Q: The target is a lipocalin-like domain-containing protein from Pontibacter.

Target sequence: MNRRELYSLLFALLTLTIFSSCGKDDPKPVTKTDLLVANEWRGDQVTVNGIDVSNRPEVTGQIGQIKTVRLKFNRDGTYTAKYMTNMGEQTQNGNWSFNQDETKMTFELYGEVEVKTLTENNLDLTSKIPFQGVLFNAEIKFVK

Starting binder sequence: SIMAKIQKKLQDTILDLMLLVAKFVKQGVLKPKKGQQFKDRLVAINEKVKRPDFNDKDVKEARKKLKKAGKEIRKEAKENKKKMQ

A model of the two together, with the target as the first chain:
Amino acid sequence: MNRRELYSLLFALLTLTIFSSCGKDDPKPVTKTDLLVANEWRGDQVTVNGIDVSNRPEVTGQIGQIKTVRLKFNRDGTYTAKYMTNMGEQTQNGNWSFNQDETKMTFELYGEVEVKTLTENNLDLTSKIPFQGVLFNAEIKFVK
Amino acid sequence: SIMAKIQKKLQDTILDLMLLVAKFVKQGVLKPKKGQQFKDRLVAINEKVKRPDFNDKDVKEARKKLKKAGKEIRKEAKENKKKMQ
Repeated sequence: MNRRELYSLLFALLTLTIFSSCGKDDPKPVTKTDLLVANEWRGDQVTVNGIDVSNRPEVTGQIGQIKTVRLKFNRDGTYTAKYMTNMGEQTQNGNWSFNQDETKMTFELYGEVEVKTLTENNLDLTSKIPFQGVLFNAEIKFVK
Repeated sequence: SIMAKIQKKLQDTILDLMLLVAKFVKQGVLKPKKGQQFKDRLVAINEKVKRPDFNDKDVKEARKKLKKAGKEIRKEAKENKKKMQ
């Protein structure tokens, strides 16, 4: 029960399908979208309420080693996620969007996450997950 | 470092207690509001445990707080279980 269900919800932040493009905009003020799409993101750490759970079997069984995770966002609203599991490398594509003030991202079919950090070098996504009536704060950290 | 290993072990204990709280709420031996209170208390302990300046005095205090929290969690669940008879 329990730990697997929690870590499975963390995994659900990472999946589904399709295609890429590049922006051609004048390099004036850098937008959050510009930062997001500029580079492929590399997984760095998974935490629950500030505790590193990256190496727990419940997490590694779902997404493998977090540092093998790659996440590429495209300006056309699609993304590609790659991760290594015991069944080999998985590739997932899907759609993303920001909310109006770019503080939250929505992944189609998986719901909304908060954008805690988005800089040239760091992407931190968080979600408050109700688990058995108790709220947990899940976070996935990526680096350029 | 030795301190980083101690901090990691304390954080594992904190997480295990948080999961115990969730288990007890699922079983109905803790009310959700009480479960949330215990979880918040554990989060507060972790805020200190994760600090880079965490020292030997802090280790002793965190161990004491975690032992006390664990006892209170189990006592509350045990007493609520008796009332359910």

A: All structures and binding outcomes here are computed predictions, not measurements.

Q: Would the first step, L15Q/D16Q, tighten or loosen the grip on the target?

A: Loosen it greatly, the predictions say. In the binder's first helix, Leu15 rests against the target's Arg56, while Asp16 forms salt bridges with Arg56 and Arg3. The glutamines remove a hydrophobic side chain and a negative charge together, and no reliable bound arrangement emerges. Either loss could be responsible. The starting design remains the template, the best design so far.

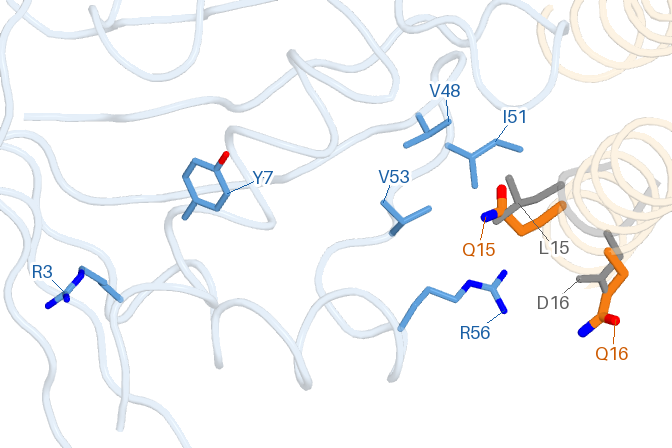
L15Q/D16Q near target Arg3, Ile51 and Arg56, with old side chains in gray, new ones in orange and target residues in blue. Here and below, any dashes link polar atoms that lie close in one sampled model; the text goes by what most predictions agree on, which may be fewer bonds.

Q: Is predicted binding better after L19F/N46Q, or not?

A: Not. It's far worse. The binder's Leu19 lies against target Arg3, and Asn46, in the second helix, touches target Ile51 and hydrogen-bonds to the backbone of Asn49. Both replacements are larger and might disturb that fit, but the variant's placement is too uncertain to tell.

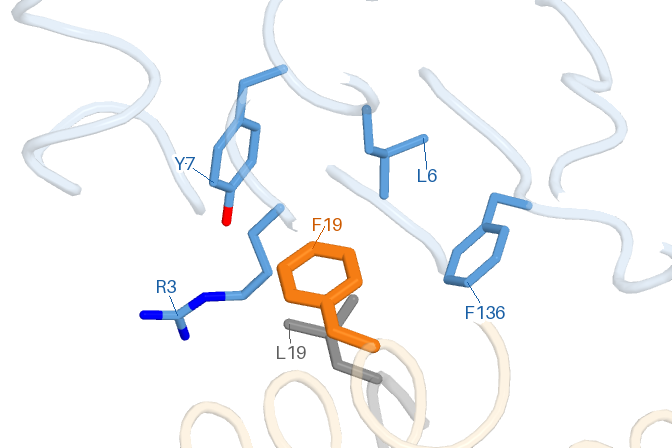
L19F beside target Arg3, Leu6, Tyr7 and Phe136.

Q: Would D12N help or hurt the modelled interaction?

A: Neither, really. The binder's Asp12 has a salt bridge to target Arg56, which neutral asparagine only grazes. Binder Lys8 also loses its hydrogen bond to the target's Asp52 backbone, while Leu15 and Val25 gain contacts. The salt bridge seems dispensable here, and the template stays.

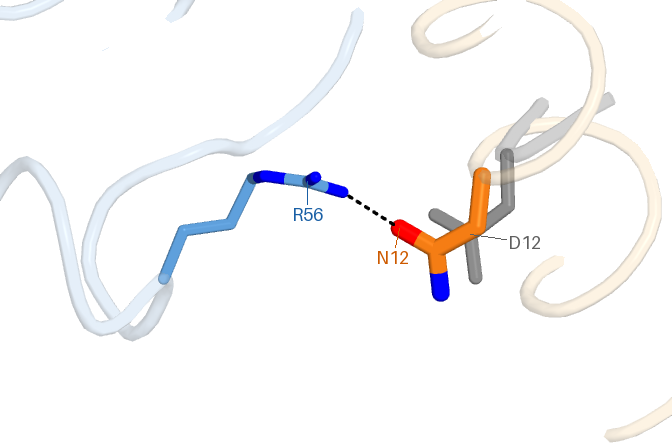
D12N beside target Arg56.

Q: How does the L15F variant stack up against the template on predicted binding?

A: Far ahead of it. Where leucine leans only on target Arg56, phenylalanine also reaches Val48, Ile51 and Val53. The broad ring probably covers a hydrophobic patch that leucine leaves largely unused. Nearby, binder Met18 gains contact with target Ile51, Leu19 with Glu58, and Asp12 adds a backbone hydrogen bond with Arg56. This variant becomes the template.

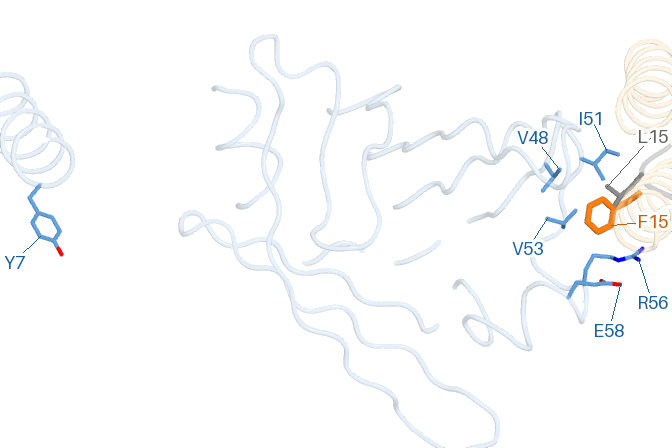
L15F among target Val48, Ile51, Val53, Arg56 and Glu58.

Q: Should F15N be considered a downgrade from the new template?

A: Yes, a large predicted downgrade. Asparagine gives up the ring's packing and merely brushes target Ile51, and the binder's Asp16 loses its salt bridge to Arg56. A short, polar side chain appears ill suited to this greasy patch, so Phe15 is kept.

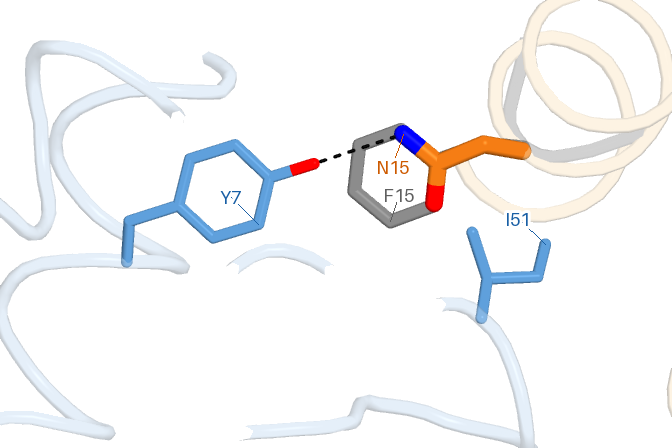
F15N near target Tyr7 and Ile51, with the old binder overlaid on the new pose.

Q: Is the effect of D12L/V25S on predicted affinity positive, negative, or null?

A: Negative. Binder Leu12 still lies against target Arg56, but without aspartate's salt bridge or the backbone hydrogen bond. Farther along the helix, Val25 sits against target Gln132, whereas the smaller serine hardly reaches that loop. The earlier tolerance of D12N casts some suspicion on Ser25, though neither replacement is tested alone.

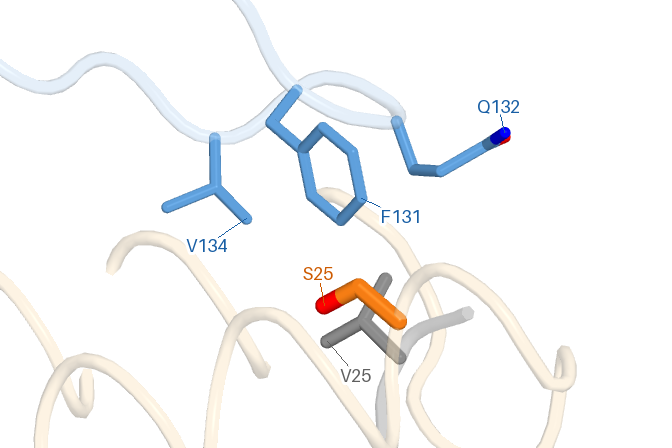
V25S facing target Phe131, Gln132 and Val134.

Q: Would I14V/M18L tighten or loosen the grip?

A: Loosen it, in the model. The binder's Ile14 and Met18 both contact target Ile51. Valine keeps that contact with a smaller side chain, while leucine meets target Phe136 instead. Thinner coverage of Ile51 may be the cost, and the template is unchanged.

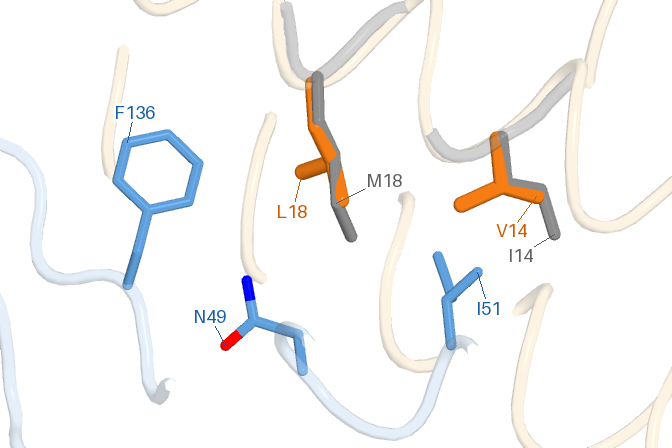
I14V/M18L near target Asn49, Ile51 and Phe136.

Q: Is binding better after F15W/K39R, or not?

A: Not; it is predicted to be worse. Tryptophan keeps phenylalanine's partners and adds a hydrogen bond to target Glu58. In the second helix, arginine preserves Lys39's contact with target Val134 and its hydrogen bond to the Leu135 backbone, but loses Phe136. That loss or tryptophan's bulk could be responsible. An extra hydrogen bond is no guarantee of improvement.

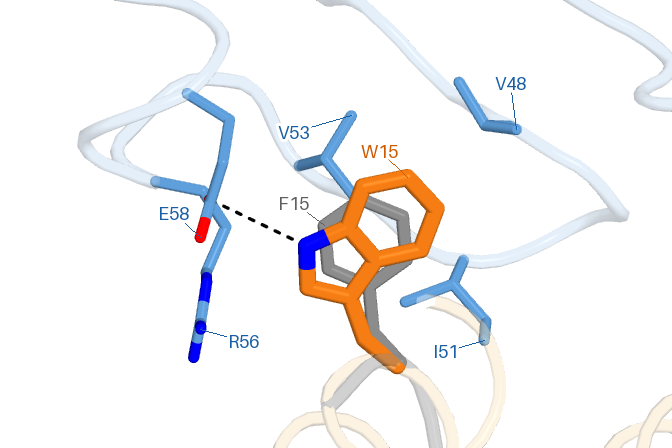
F15W among target Val48, Ile51, Val53, Arg56 and Glu58.

Q: Would K26N help or hurt the interaction?

A: Neither, by prediction. The binder's Lys26, in the first helix, rests on target Phe131, and asparagine shifts to neighbouring Gln132. Lysine's length and charge seem unnecessary here, but the replacement offers no gain and is not kept.

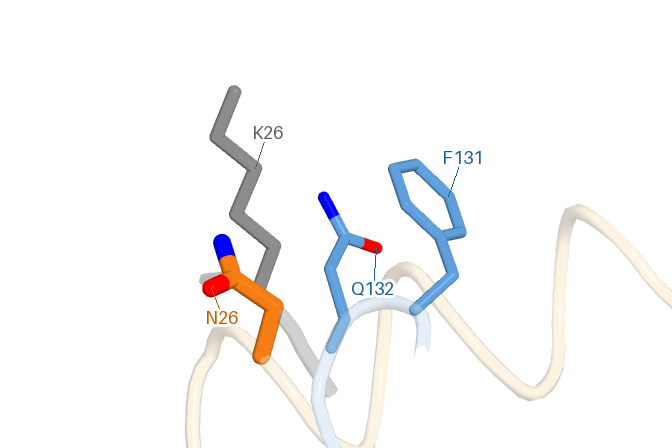
K26N beside target Phe131 and Gln132.

Q: How does the A22L variant compare with the template on binding?

A: Roughly level, as computed. Alanine and leucine at binder position 22 both touch target Phe131 and Phe136. There seems to be room for a larger hydrophobic group, though leucine finds no new partner. Ala22 stays in the template.

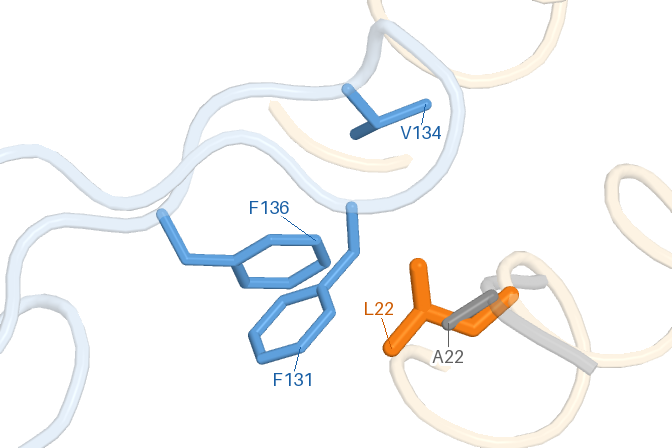
A22L facing target Phe131, Val134 and Phe136.

Q: Does P32L count as a downgrade?

A: No, essentially a lateral move in predicted binding. Pro32, in the binder's second helix, sits against target Gly133. Leucine keeps that contact and extends to Val134, but the added packing brings no clear benefit, so the template stands.

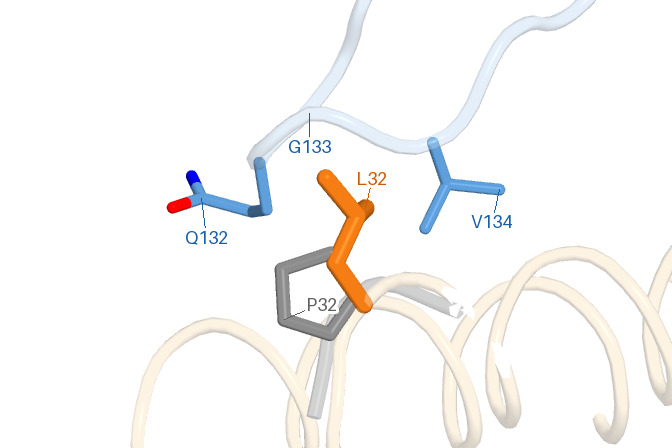
P32L near target Gln132, Gly133 and Val134.

Q: Is the expected effect of K26Y on affinity positive, negative, or null?

A: Null. Like asparagine, tyrosine at binder position 26 trades target Phe131 for Gln132. An aromatic ring apparently has little to offer here, where it meets a polar loop residue instead of a hydrophobic patch.

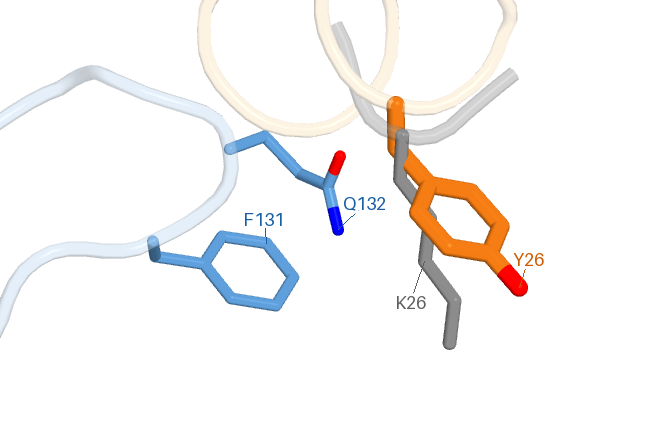
K26Y beside target Phe131 and Gln132.

Q: Would P32A tighten or loosen the predicted grip?

A: Neither, likely. Alanine touches target Gly133 just as the binder's proline does. With leucine also tolerated, the interface seems not to depend on proline's rigid ring.

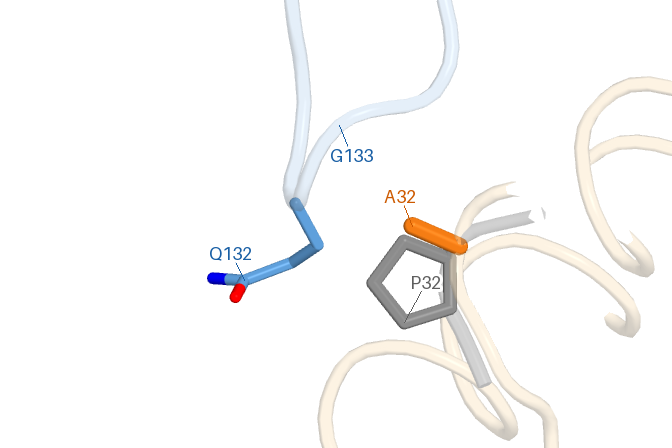
P32A near target Gln132 and Gly133.

Q: Is modelled binding better after K26Q, or not?

A: Not better; unchanged. Glutamine retains the binder lysine's contact with target Phe131 and adds Gln132. Charged, neutral polar and aromatic side chains all fare alike here, suggesting that the position contributes little. Lys26 remains.

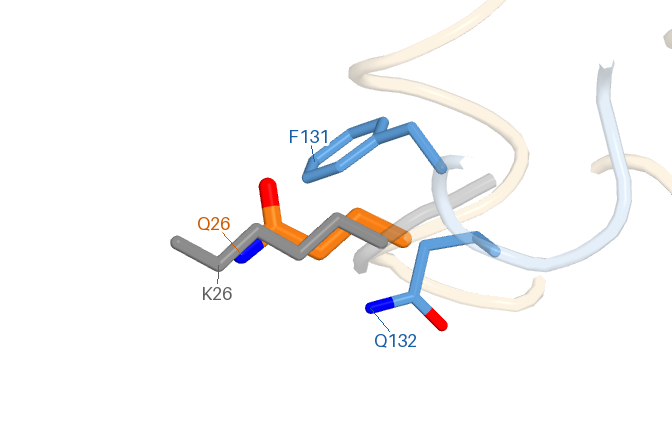
K26Q beside target Phe131 and Gln132.

Q: Would D12E help or hurt?

A: Neither, according to the predictions. Glutamate preserves the charge at binder position 12, yet scarcely meets target Arg56, losing both the salt bridge and the backbone hydrogen bond. As with D12N, this pairing looks optional. The template keeps Asp12.

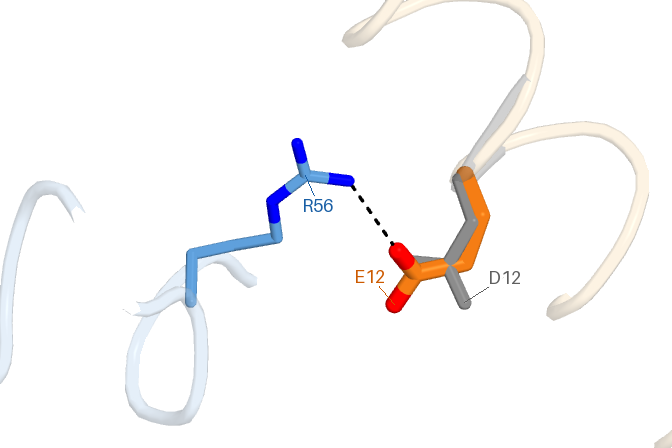
D12E beside target Arg56.

Q: How does the G35V/K39W variant stack up against the template?

A: Behind it on predicted binding. Binder position 35 only skims target Val134, whether glycine or valine. Tryptophan keeps Lys39's packing against Val134 and Phe136 but drops its hydrogen bond to the Leu135 backbone. Binder Gln36 loses its bond to that backbone too, and Val43 parts from target Asn49. The second helix plausibly needs these polar anchors on the target's strand, though either replacement could be disrupting them.

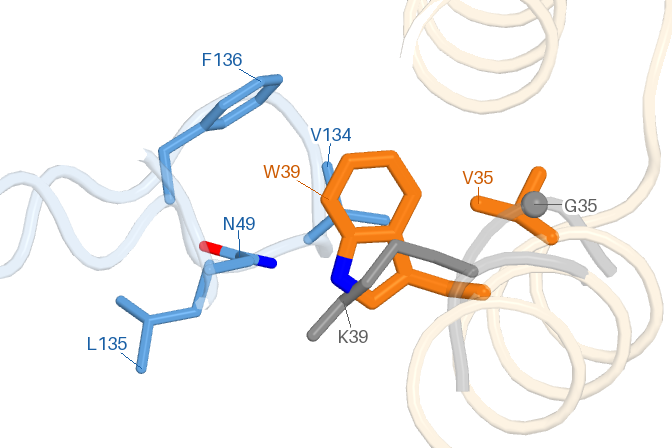
G35V/K39W near target Val134, Leu135 and Phe136, with the old binder overlaid on the new pose.

Q: Should F15L/M18Q be considered a downgrade?

A: Yes, and a steep one in the model. Back at binder position 15, leucine touches only target Arg56. Gln18 hydrogen-bonds to target Asn49 and contacts Phe136, but gives up methionine's hold on Ile51. Undoing L15F could account for much of the drop, and glutamine's own share is unknown.

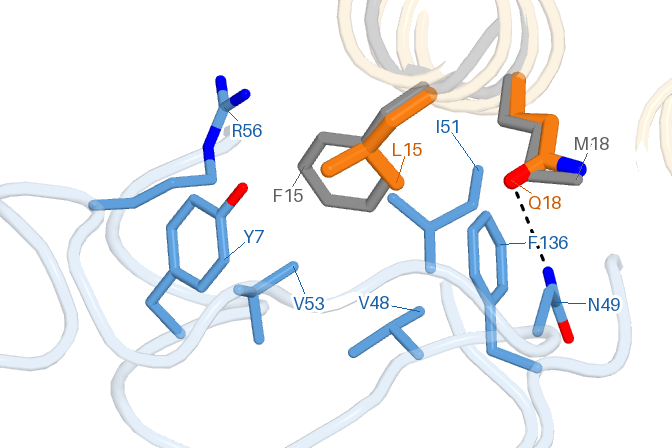
F15L/M18Q near target Asn49, Ile51, Arg56 and Phe136, with the old binder overlaid on the new pose.

Q: Is the effect of A22V/V25I on predicted affinity positive, negative, or null?

A: Positive. Binder Val22 keeps alanine's contacts with target Phe131 and Phe136 and adds Gln132, which Ile25 touches as Val25 did. The slightly larger, branched side chains may fit this loop more snugly, despite the loss of binder Asp12's backbone hydrogen bond and Gln36's packing on target Val134. Since A22L made no difference, bulk at position 22 is not a sufficient explanation. The pair shares the credit and joins Phe15 in the template.

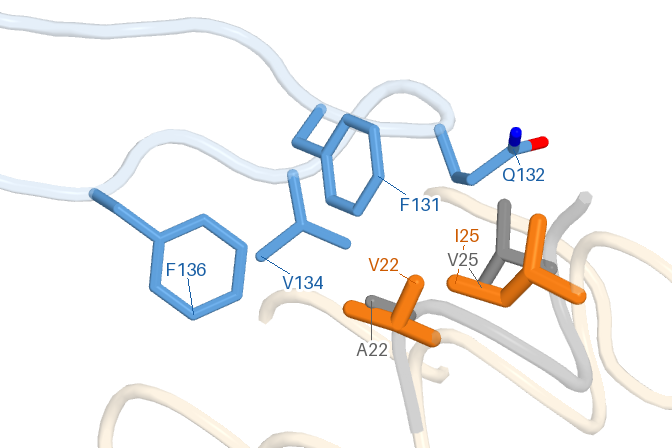
A22V/V25I facing target Phe131, Gln132, Val134 and Phe136.

Q: Would F15Y tighten or loosen the grip?

A: Neither, the predictions suggest. Tyrosine keeps the ring's contacts with target Val48, Ile51, Val53 and Arg56, and hydrogen-bonds to Glu58, while binder Leu19 loses touch with Glu58. The shared ring probably does the main work, with the hydroxyl adding no net benefit. Phe15 stays.

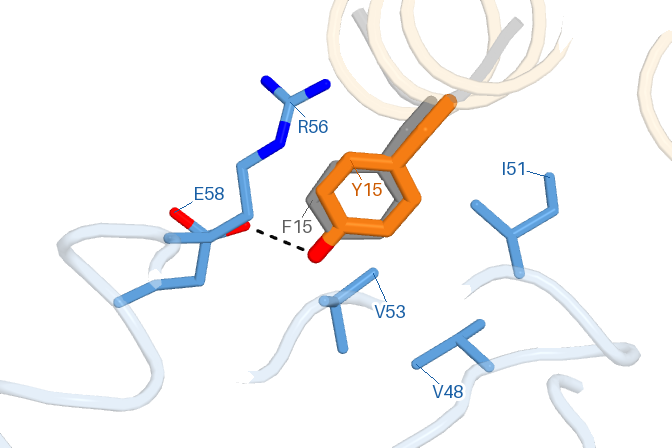
F15Y among target Val48, Ile51, Val53, Arg56 and Glu58.

Q: Which design is best overall?

A: The one carrying L15F/A22V/V25I. It is predicted to bind far better than the starting design, and its interface is modelled with confidence.

Final binder sequence: SIMAKIQKKLQDTIFDLMLLVVKFIKQGVLKPKKGQQFKDRLVAINEKVKRPDFNDKDVKEARKKLKKAGKEIRKEAKENKKKMQ

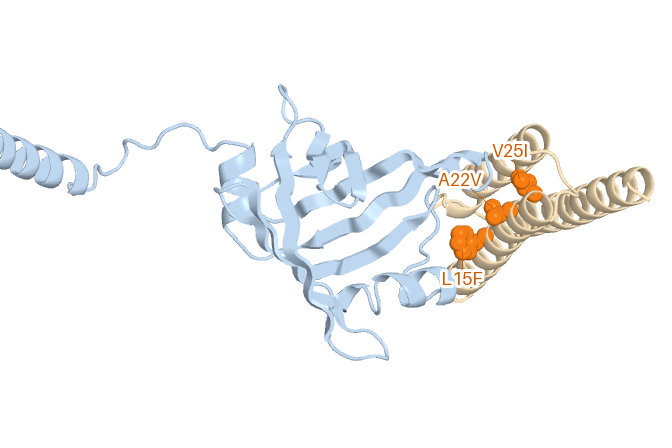
The final complex, with the target pale blue, the binder pale orange and side chains that differ from the start as orange spheres.

Q: What does this target want from a binder?

A: Above all, the predictions favor phenylalanine or tyrosine at binder position 15, covering target Val48, Ile51 and Val53 beside Arg56. Leucine and asparagine do far worse there. They also favor Val22 and Ile25 together against the target region formed by Phe131, Gln132 and Phe136.

Other binder residues look worth keeping, although the evidence comes from paired replacements. Hydrophobic Ile14 and Met18 cover target Ile51, acidic Asp16 pairs with Arg56, and Leu19 lies against Glu58. In the second helix, Lys39 hydrogen-bonds to the target's Leu135 backbone, as does the untested Gln36, and Asn46 bonds to the Asn49 backbone.

Binder positions 26 and 32 accept varied side chains, and position 12 accepts asparagine or glutamate, all without predicted gain. The predictions argue against small polar residues at position 15 and, less certainly, against tryptophan there, serine at 25, or bulkier substitutes for Lys39. New contacts or hydrogen bonds alone often bring no predicted benefit; the clearest gain comes from matching an aromatic ring to the target's hydrophobic patch.